Interviewer: The target is the HTH HARE-type domain of the probable DNA-directed RNA polymerase subunit delta from Limosilactobacillus reuteri subsp. reuteri.

Target sequence: LSMIEVAHAILAHHGKAMAFVDLTNEVQQYLGKSDEEIRERLAQFYTDLNVDGSFISLGDNTWGLRAW

Starting antibody Fv, numbered sequentially along each chain: VH: QVQLVQSGAEVKKPGASVKVSCKASGYTFTTHDIEWVRQAPRQGLEWMGEISPDSGRTRLNQKFKDRVTMTRDTSTSTVYMELSSLRSEDTAVYYCARTRILYPMGYWGQGTLVTVSS VL: DIVMTQTPLSLSVTPGQPASISCRSSQSLVDEFGNTNLYWYLHKPGQPPQLLIYEVSYRFSGVPDRFSGSGSGTDFTLKISRVEAEDVGVYYCMQGVQIPPTFGGGTKVEIK

Here is the predicted structure of the unmutated complex.
Amino acid sequence: LSMIEVAHAILAHHGKAMAFVDLTNEVQQYLGKSDEEIRERLAQFYTDLNVDGSFISLGDNTWGLRAW
Amino acid sequence: QVQLVQSGAEVKKPGASVKVSCKASGYTFTTHDIEWVRQAPRQGLEWMGEISPDSGRTRLNQKFKDRVTMTRDTSTSTVYMELSSLRSEDTAVYYCARTRILYPMGYWGQGTLVTVSS
Amino acid sequence: DIVMTQTPLSLSVTPGQPASISCRSSQSLVDEFGNTNLYWYLHKPGQPPQLLIYEVSYRFSGVPDRFSGSGSGTDFTLKISRVEAEDVGVYYCMQGVQIPPTFGGGTKVEIK
């Protein structure tokens, strides 16, 4: 599973917006990856959140699902 | 429960070295980076560096680069910080702390007093 | 290195009254992802430092809601709405945007 796929599932389960830092940490925990491994993927993950139509920024780097 | 337990207090002479241990429990040791921070008497907090237990890679404060070595032993879930060529100004309490990505130093060890005196 | 400047150096507060601590950074703490890497720690006597606030305004796990953080750019504030005896200690702001992470000089909070 990709970080973006896991992020979608986490937001769907959580049911409300999450700060980028909190979302990233829950994605990390689900994937079982180290801090070092996630750090190398952060830029791509952030890009994916911005370009994927399923996600919407709610300001202050807080993210939710567009379908809400 | 996340726990970081450090080795006991040490008294050293100038010019010696000290090696402080930090044993982690309550989580998967290789997942999260460990930071080292010190506080000299009546002074603020000073970051010394960090180690990634997965790879063993370190990032060090330039101030200490030539004198500090950080290592880990994954079989015992323990990180080590060794400071060499000790001076009286190195007298401080030394802390290890666990970071999560974007959450620096959320969980701290109890501290290790290192006293450097003649 | 980024310099973190805290004011005041110390506070003496009547129990139940509010307290406010200011932190100013020498440069922006905003990273490439739009996060503001400003953190608050409390160092109580006889204990290790503890994380209170991450990313300017989010309370860390187990931190009472009387603690709140605010600010942007280079100017940040920690507020304690009703100071309690257990809140005594030295408060530090910290930036995590670049290496080395650096701390403010600390603000000692005492009960009078």
């Amino acid at each position: 599973l990709s970080m973006i796929e896991v992020a979608h599932a986490i937001l769907a389960h959580h049911g409300k917006a999450m700060a980028f830092v909190d979302l990233t940490n829950e994605v990390q925990q689900y994937l079982g990856k180290s801090d070092e491994e996630i750090r190398e993927r952060l830029a791509q993950f952030y890009t994916d959140l911005n370009v994927d139509g399923s996600f919407i920024s709610l300001g202050d780097n807080t993210w939710g699902l567009r379908a809400w | 429960q996340v726990q970081l337990v450090q080795s006991g207090a040490e008294v050293k002479k100038p010019g010696a070295s000290v090696k402080v241990s930090c044993k982690a429990s309550g989580y998967t040791f290789t997942t999260h980076d460990i930071e080292w921070v010190r506080q000299a008497p009546r002074q603020g907090l000073e970051w010394m560096g960090e180690i990634s237990p997965d790879s063993g890679r370190t990032r060090l404060n330039q101030k200490f680069k030539d004198r500090v070595t950080m290592t880990r032993d994954t079989s015992t879930s323990t990180v080590y910080m060794e400071l060499s060529s000790l001076r009286s100004e190195d007298t401080a309490v030394y802390y290890c702390a666990r970071t999560r990505i974007l959450y620096p130093m959320g969980y701290w060890g109890q501290g290790t007093l290192v006293t450097v005196s003649s | 290195d980024i310099v973190m400047t805290q004011t005041p150096l110390s506070l003496s507060v009547t129990p139940g009254q509010p307290a406010s601590i200011s932190c100013r950074s020498s440069q922006s703490l905003v990273d490439e992802f739009g996060n503001t890497n400003l953190y608050w720690y409390l160092h109580k006597p006889g204990q290790p430092p503890q994380l209170l606030i991450y990313e300017v305004s989010y309370r860390f796990s187990g931190v009472p809601d009387r603690f709140s953080g605010s600010g942007s750019g280079t100017d940040f504030t920690l507020k304690i709405s009703r100071v309690e005896a257990e809140d005594v200690g030295v408060y530090y702001c910290m930036q995590g945007v670049q290496i080395p992470p650096t701390f403010g000089g600390g603000t000692k909070v005492e009960i009078k």

Designer: Every structure here is modelled, and every verdict on binding is a prediction drawn from it, not a measurement.

Interviewer: The first candidate has T to Q at position H:31 in the heavy chain's CDR-H1, and F to K at position L:33 in the light chain's CDR-L1. How does it fare?

Designer: It is a poorer predicted binder, so the start remains the parent sequence. L:F33 rests against the target's F20, L42, A43 and Y46, and lysine loses F20. H:Q31 adds hydrogen bonds with target Q28 and K33. A charge may be unwelcome in the hydrophobic patch around L:33, but the two mutations aren't separated here.

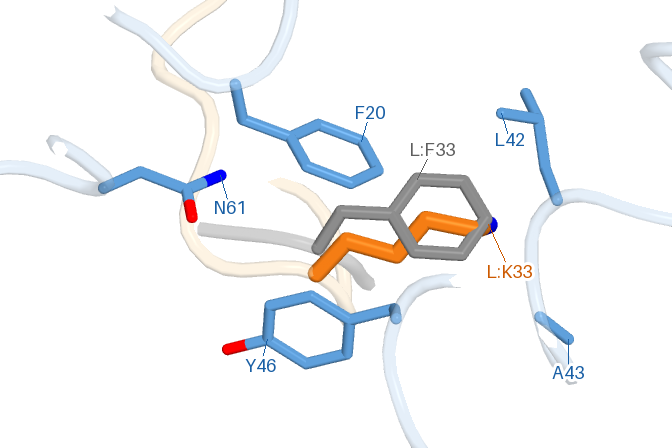
F to K at position L:33, with the old side chain gray, the new one orange, and target F20, L42, A43, Y46 and N61 blue. Each close-up shows one of several predicted models, with close polar atoms joined by dashes; the description keeps to bonds found in a majority of the models.

Interviewer: What about D to L at position H:54, in CDR-H2?

Designer: Predicted binding is about the same, and the aspartate stays. It hydrogen-bonds to target S34 but sits near the acidic E36 and E37. Leucine gives up the bond, removes the like charge and leans on E37, so loss and relief may cancel.

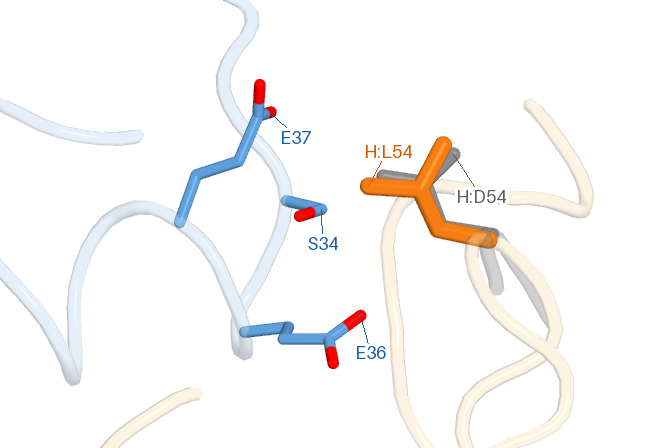
D to L at position H:54, beside target S34, E36 and E37.

Interviewer: And T to R at position H:31?

Designer: It comes out level in the prediction and isn't kept. Arginine adds a contact with target G32, while the bond to D35 persists. That bond joins backbone to backbone, which may explain why the side chain can vary.

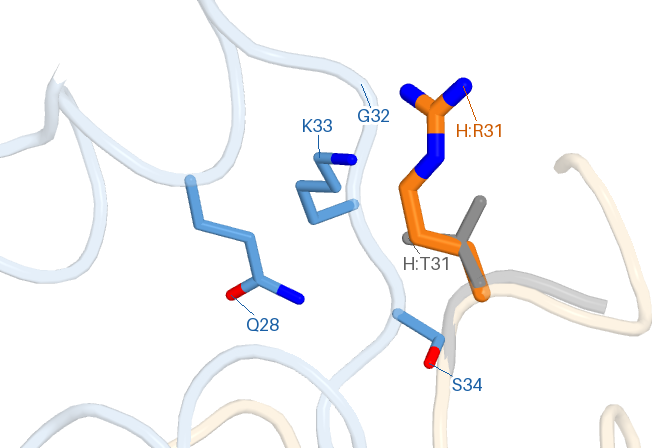
T to R at position H:31, near target Q28, G32, K33 and S34.

Interviewer: What does Y to N at position L:54, in the framework, do?

Designer: Expected affinity hardly moves, so the parent sequence stands. Tyrosine lies against target V21 and D22 and hydrogen-bonds to D22, whereas the shorter asparagine only grazes V21. Those tyrosine contacts appear dispensable.

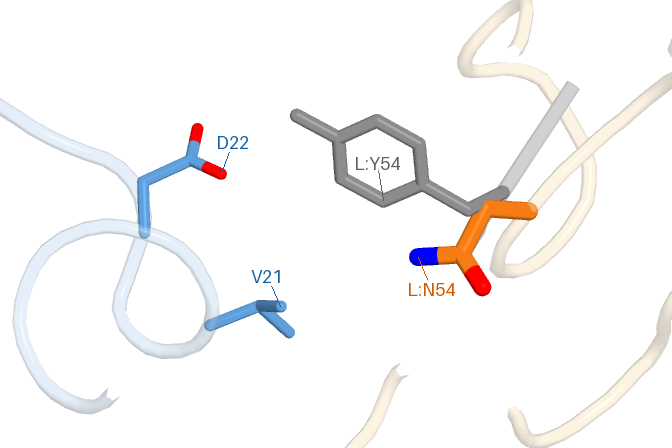
Y to N at position L:54, with target V21 and D22.

Interviewer: How about G to N at position L:34, in CDR-L1?

Designer: Predicted binding is stronger, and this becomes the parent sequence. Glycine scarcely reaches target N61, while asparagine makes a backbone hydrogen bond with it. Replacing a flexible glycine may also steady the loop against the target.

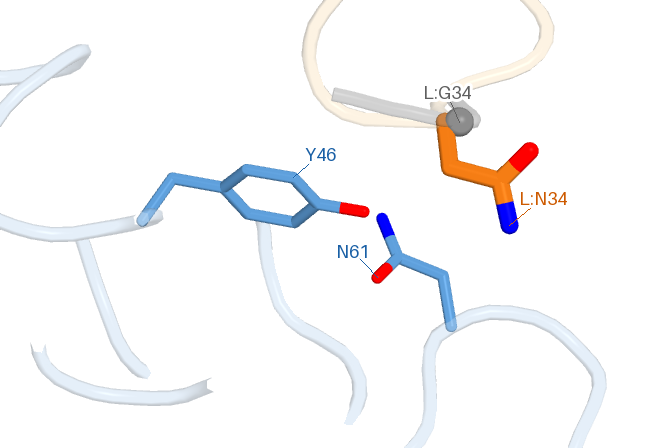
G to N at position L:34, with target Y46 and N61.

Interviewer: On that parent sequence, what comes of F to Q at position L:33?

Designer: It comes out slightly ahead in the prediction and is carried forward. Glutamine keeps the ring's contacts with target F20, L42, A43 and Y46, plus the backbone bond to N61, and nearby L:N35 now meets F20. The patch apparently needs no aromatic partner, and an uncharged amide may suit its edge.

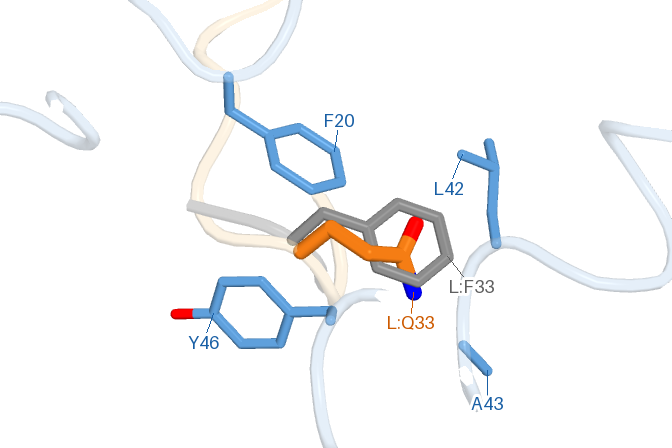
F to Q at position L:33, among target F20, L42, A43 and Y46.

Interviewer: The next candidate pairs R to K at position H:57, in CDR-H2, with Y to I at position H:103, in CDR-H3. What happens?

Designer: It is a better predicted binder, and both mutations join the parent sequence. Lysine preserves the salt bridge to target E36. Isoleucine stays on V21 but gives up the tyrosine's contact with N25 and hydrogen bond to D22. Elsewhere, L:N34 settles against Y46. A compact hydrophobic side chain may suit V21, though neither mutation can take the credit alone.

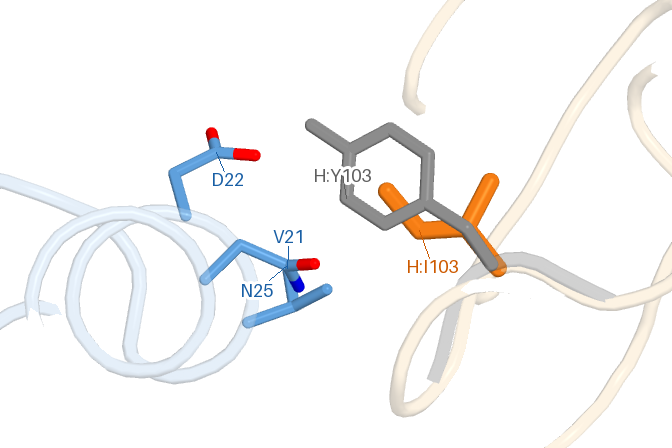
Y to I at position H:103, with target V21, D22 and N25.

Interviewer: What about N to W at position L:34?

Designer: The prediction is essentially unchanged, so asparagine stays. Tryptophan still lies against target Y46 but loses the backbone bond to N61. That suggests the bond isn't essential: the large ring may compensate, or the earlier gain may owe more to replacing glycine.

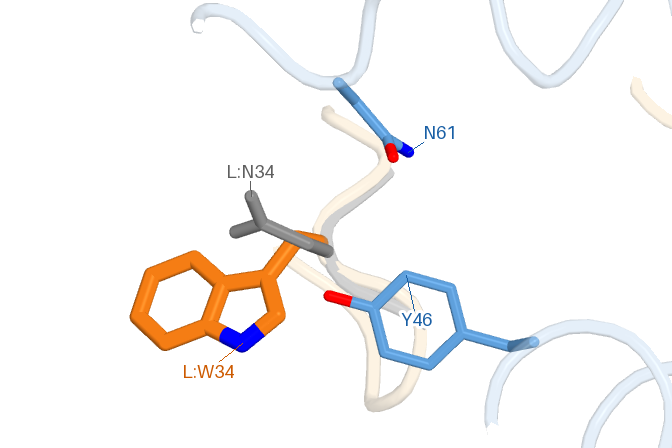
N to W at position L:34, beside target Y46 and N61.

Interviewer: And E to I at position L:32, in the same loop?

Designer: It is an equivalent predicted binder and is set aside. Either residue only brushes target Y46, so this position probably lies too far out for its charge to matter much.

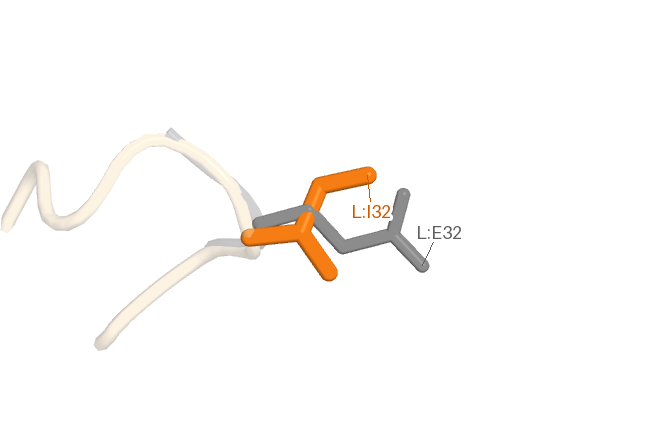
E to I at position L:32, with no target residue close enough to draw.

Interviewer: How does H to N at position H:32, in CDR-H1, compare?

Designer: It roughly ties in the prediction, and histidine remains. Both residues sit against target D35 and hydrogen-bond to it. Either can donate a hydrogen bond to a carboxylate, which plausibly makes them interchangeable here.

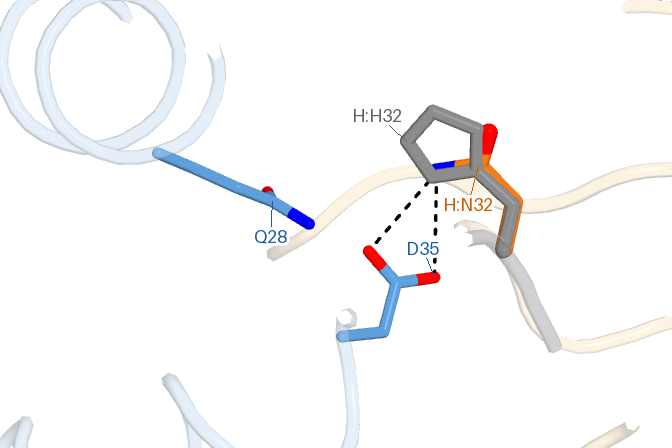
H to N at position H:32, with target Q28 and D35.

Interviewer: Take L to V at position H:102, in CDR-H3, together with N to S at position L:34. What is the result?

Designer: Predicted binding is far weaker, and neither is kept. Leucine spans target F20 and V21, but valine reaches only V21, and its neighbours H:R100 and H:I101 lose their hydrogen bonds to N25. Serine keeps the backbone bond to N61 and hydrogen-bonds to Y46. I suspect the shorter valine unsettles CDR-H3, but no candidate isolates it.

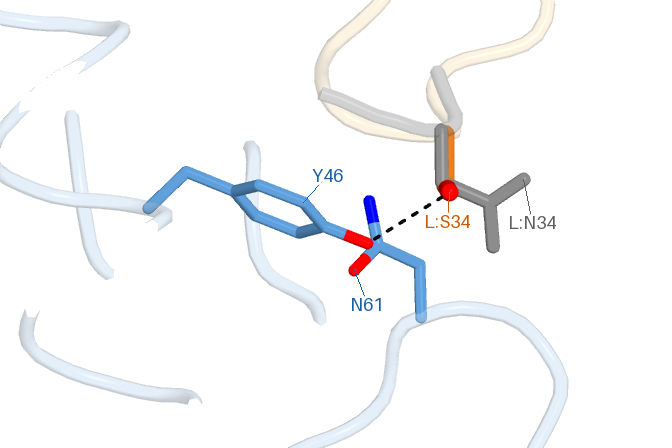
N to S at position L:34, near target Y46 and N61.

Interviewer: What if T to R at position H:31 comes with T to A at position H:99, in CDR-H3?

Designer: The pair is expected to enhance affinity slightly, and it enters the parent sequence. Arginine again meets target G32 and keeps the backbone bond to D35. Alanine, like threonine, only skims D35, but H:I101 regains a backbone bond to D35 and contacts with N25 and L42. Alanine may let the loop settle. Arginine alone was neutral in an earlier parent sequence, though that different background leaves the credit uncertain.

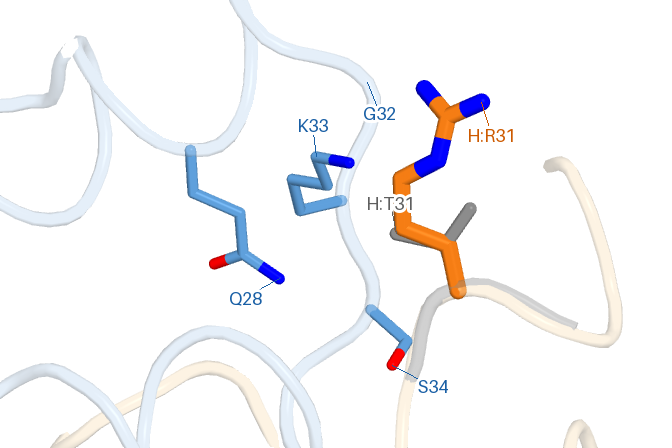
T to R at position H:31, alongside target Q28, G32, K33 and S34.

Interviewer: How about I to Q at position H:101, in CDR-H3, with N to L at position L:34?

Designer: That candidate comes out behind in the prediction and is dropped. Glutamine keeps the backbone bonds to target N25 and D35 and still meets R39 and L42, but loses isoleucine's close fit against N25 and I38. Leucine loses the bond to N61 and makes only glancing contact there and at Y46. A polar group may sit poorly by I38 and L42, but either mutation could be responsible.

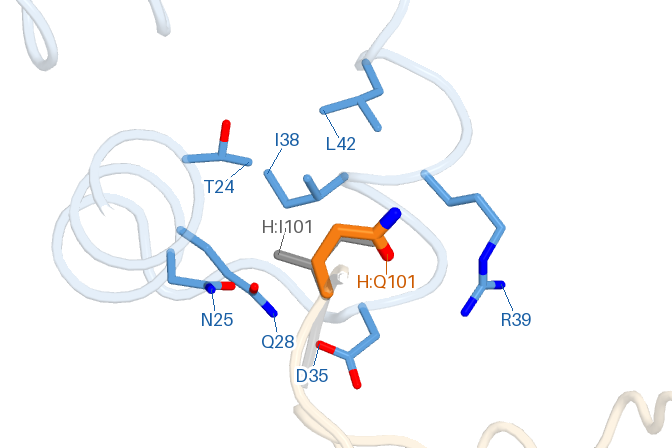
I to Q at position H:101, among target T24, N25, Q28, D35, I38, R39 and L42.

Interviewer: In CDR-H2, what do S to Y at position H:52 and D to H at position H:54 do together?

Designer: Predicted binding stays much the same, so the parent sequence holds. Tyrosine keeps serine's contact with target E36 and reaches R39 with a hydrogen bond. Histidine touches S34 and E37, shedding both the like charge and the bond to S34. H:I101 also loses its backbone bond to D35, so gains and losses may balance.

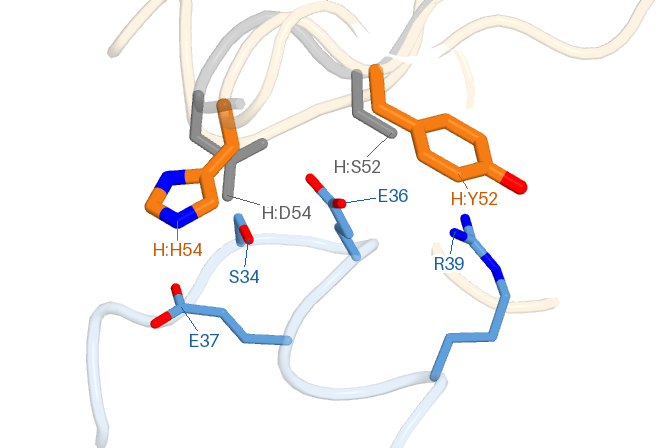
D to H at position H:54 and S to Y at position H:52, with target S34, E36, E37 and R39.

Interviewer: And A to N at position H:99 with I to T at position H:103?

Designer: They leave expected affinity about where it was, and neither is adopted. Position H:99 stays at the fringe of target D35, while threonine largely withdraws from V21. The loop loses hydrogen bonds to N25 and D35, but H:R100 gains a salt bridge to D22 and H:R31 bonds with Q28 and G32, which may compensate.

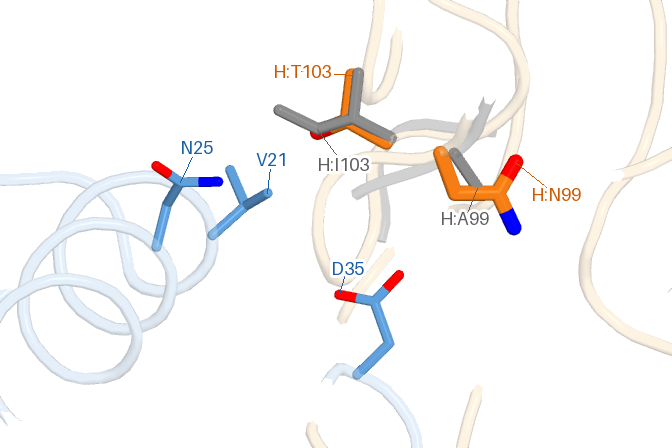
I to T at position H:103 and A to N at position H:99, with target V21, N25 and D35.

Interviewer: Which sequence is best overall?

Designer: The one carrying H:R31, H:K57, H:A99, H:I103, L:Q33 and L:N34. It is a far better predicted binder than the start, and its interface is modelled with confidence.

Its sequence is: VH: QVQLVQSGAEVKKPGASVKVSCKASGYTFTRHDIEWVRQAPRQGLEWMGEISPDSGKTRLNQKFKDRVTMTRDTSTSTVYMELSSLRSEDTAVYYCARARILIPMGYWGQGTLVTVSS VL: DIVMTQTPLSLSVTPGQPASISCRSSQSLVDEQNNTNLYWYLHKPGQPPQLLIYEVSYRFSGVPDRFSGSGSGTDFTLKISRVEAEDVGVYYCMQGVQIPPTFGGGTKVEIK

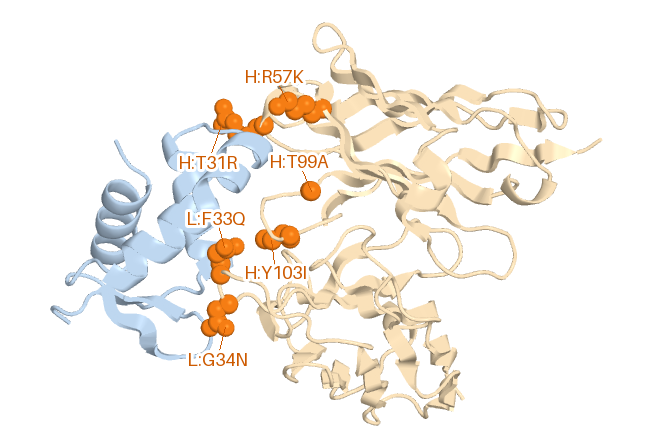
The whole final complex, with the target pale blue, the binder pale orange and the side chains that differ from the start as orange spheres.

Interviewer: So what does this target want from a binder?

Designer: The predictions favor a hydrophobic stretch in CDR-H3: H:I101 against target I38, R39 and L42, H:L102 across F20 and V21, and H:I103 on V21, with the loop hydrogen-bonded to N25. Polar partners lie alongside: a hydrogen-bond donor at H:32 for target D35, an acid at H:33 for R39, and a positive charge at H:57 for E36. In CDR-L1, they favor an uncharged side chain at L:33 that spans target F20, L42, A43 and Y46, and asparagine over glycine at L:34, where tryptophan does about as well. Positions H:54, L:32 and L:54 look tolerant.

They caution against lysine at L:33, a polar residue at H:101 and a shorter one at H:102. Each warning comes from a paired mutation, however, so the partners, glutamine at H:31 and leucine or serine at L:34, remain suspect too.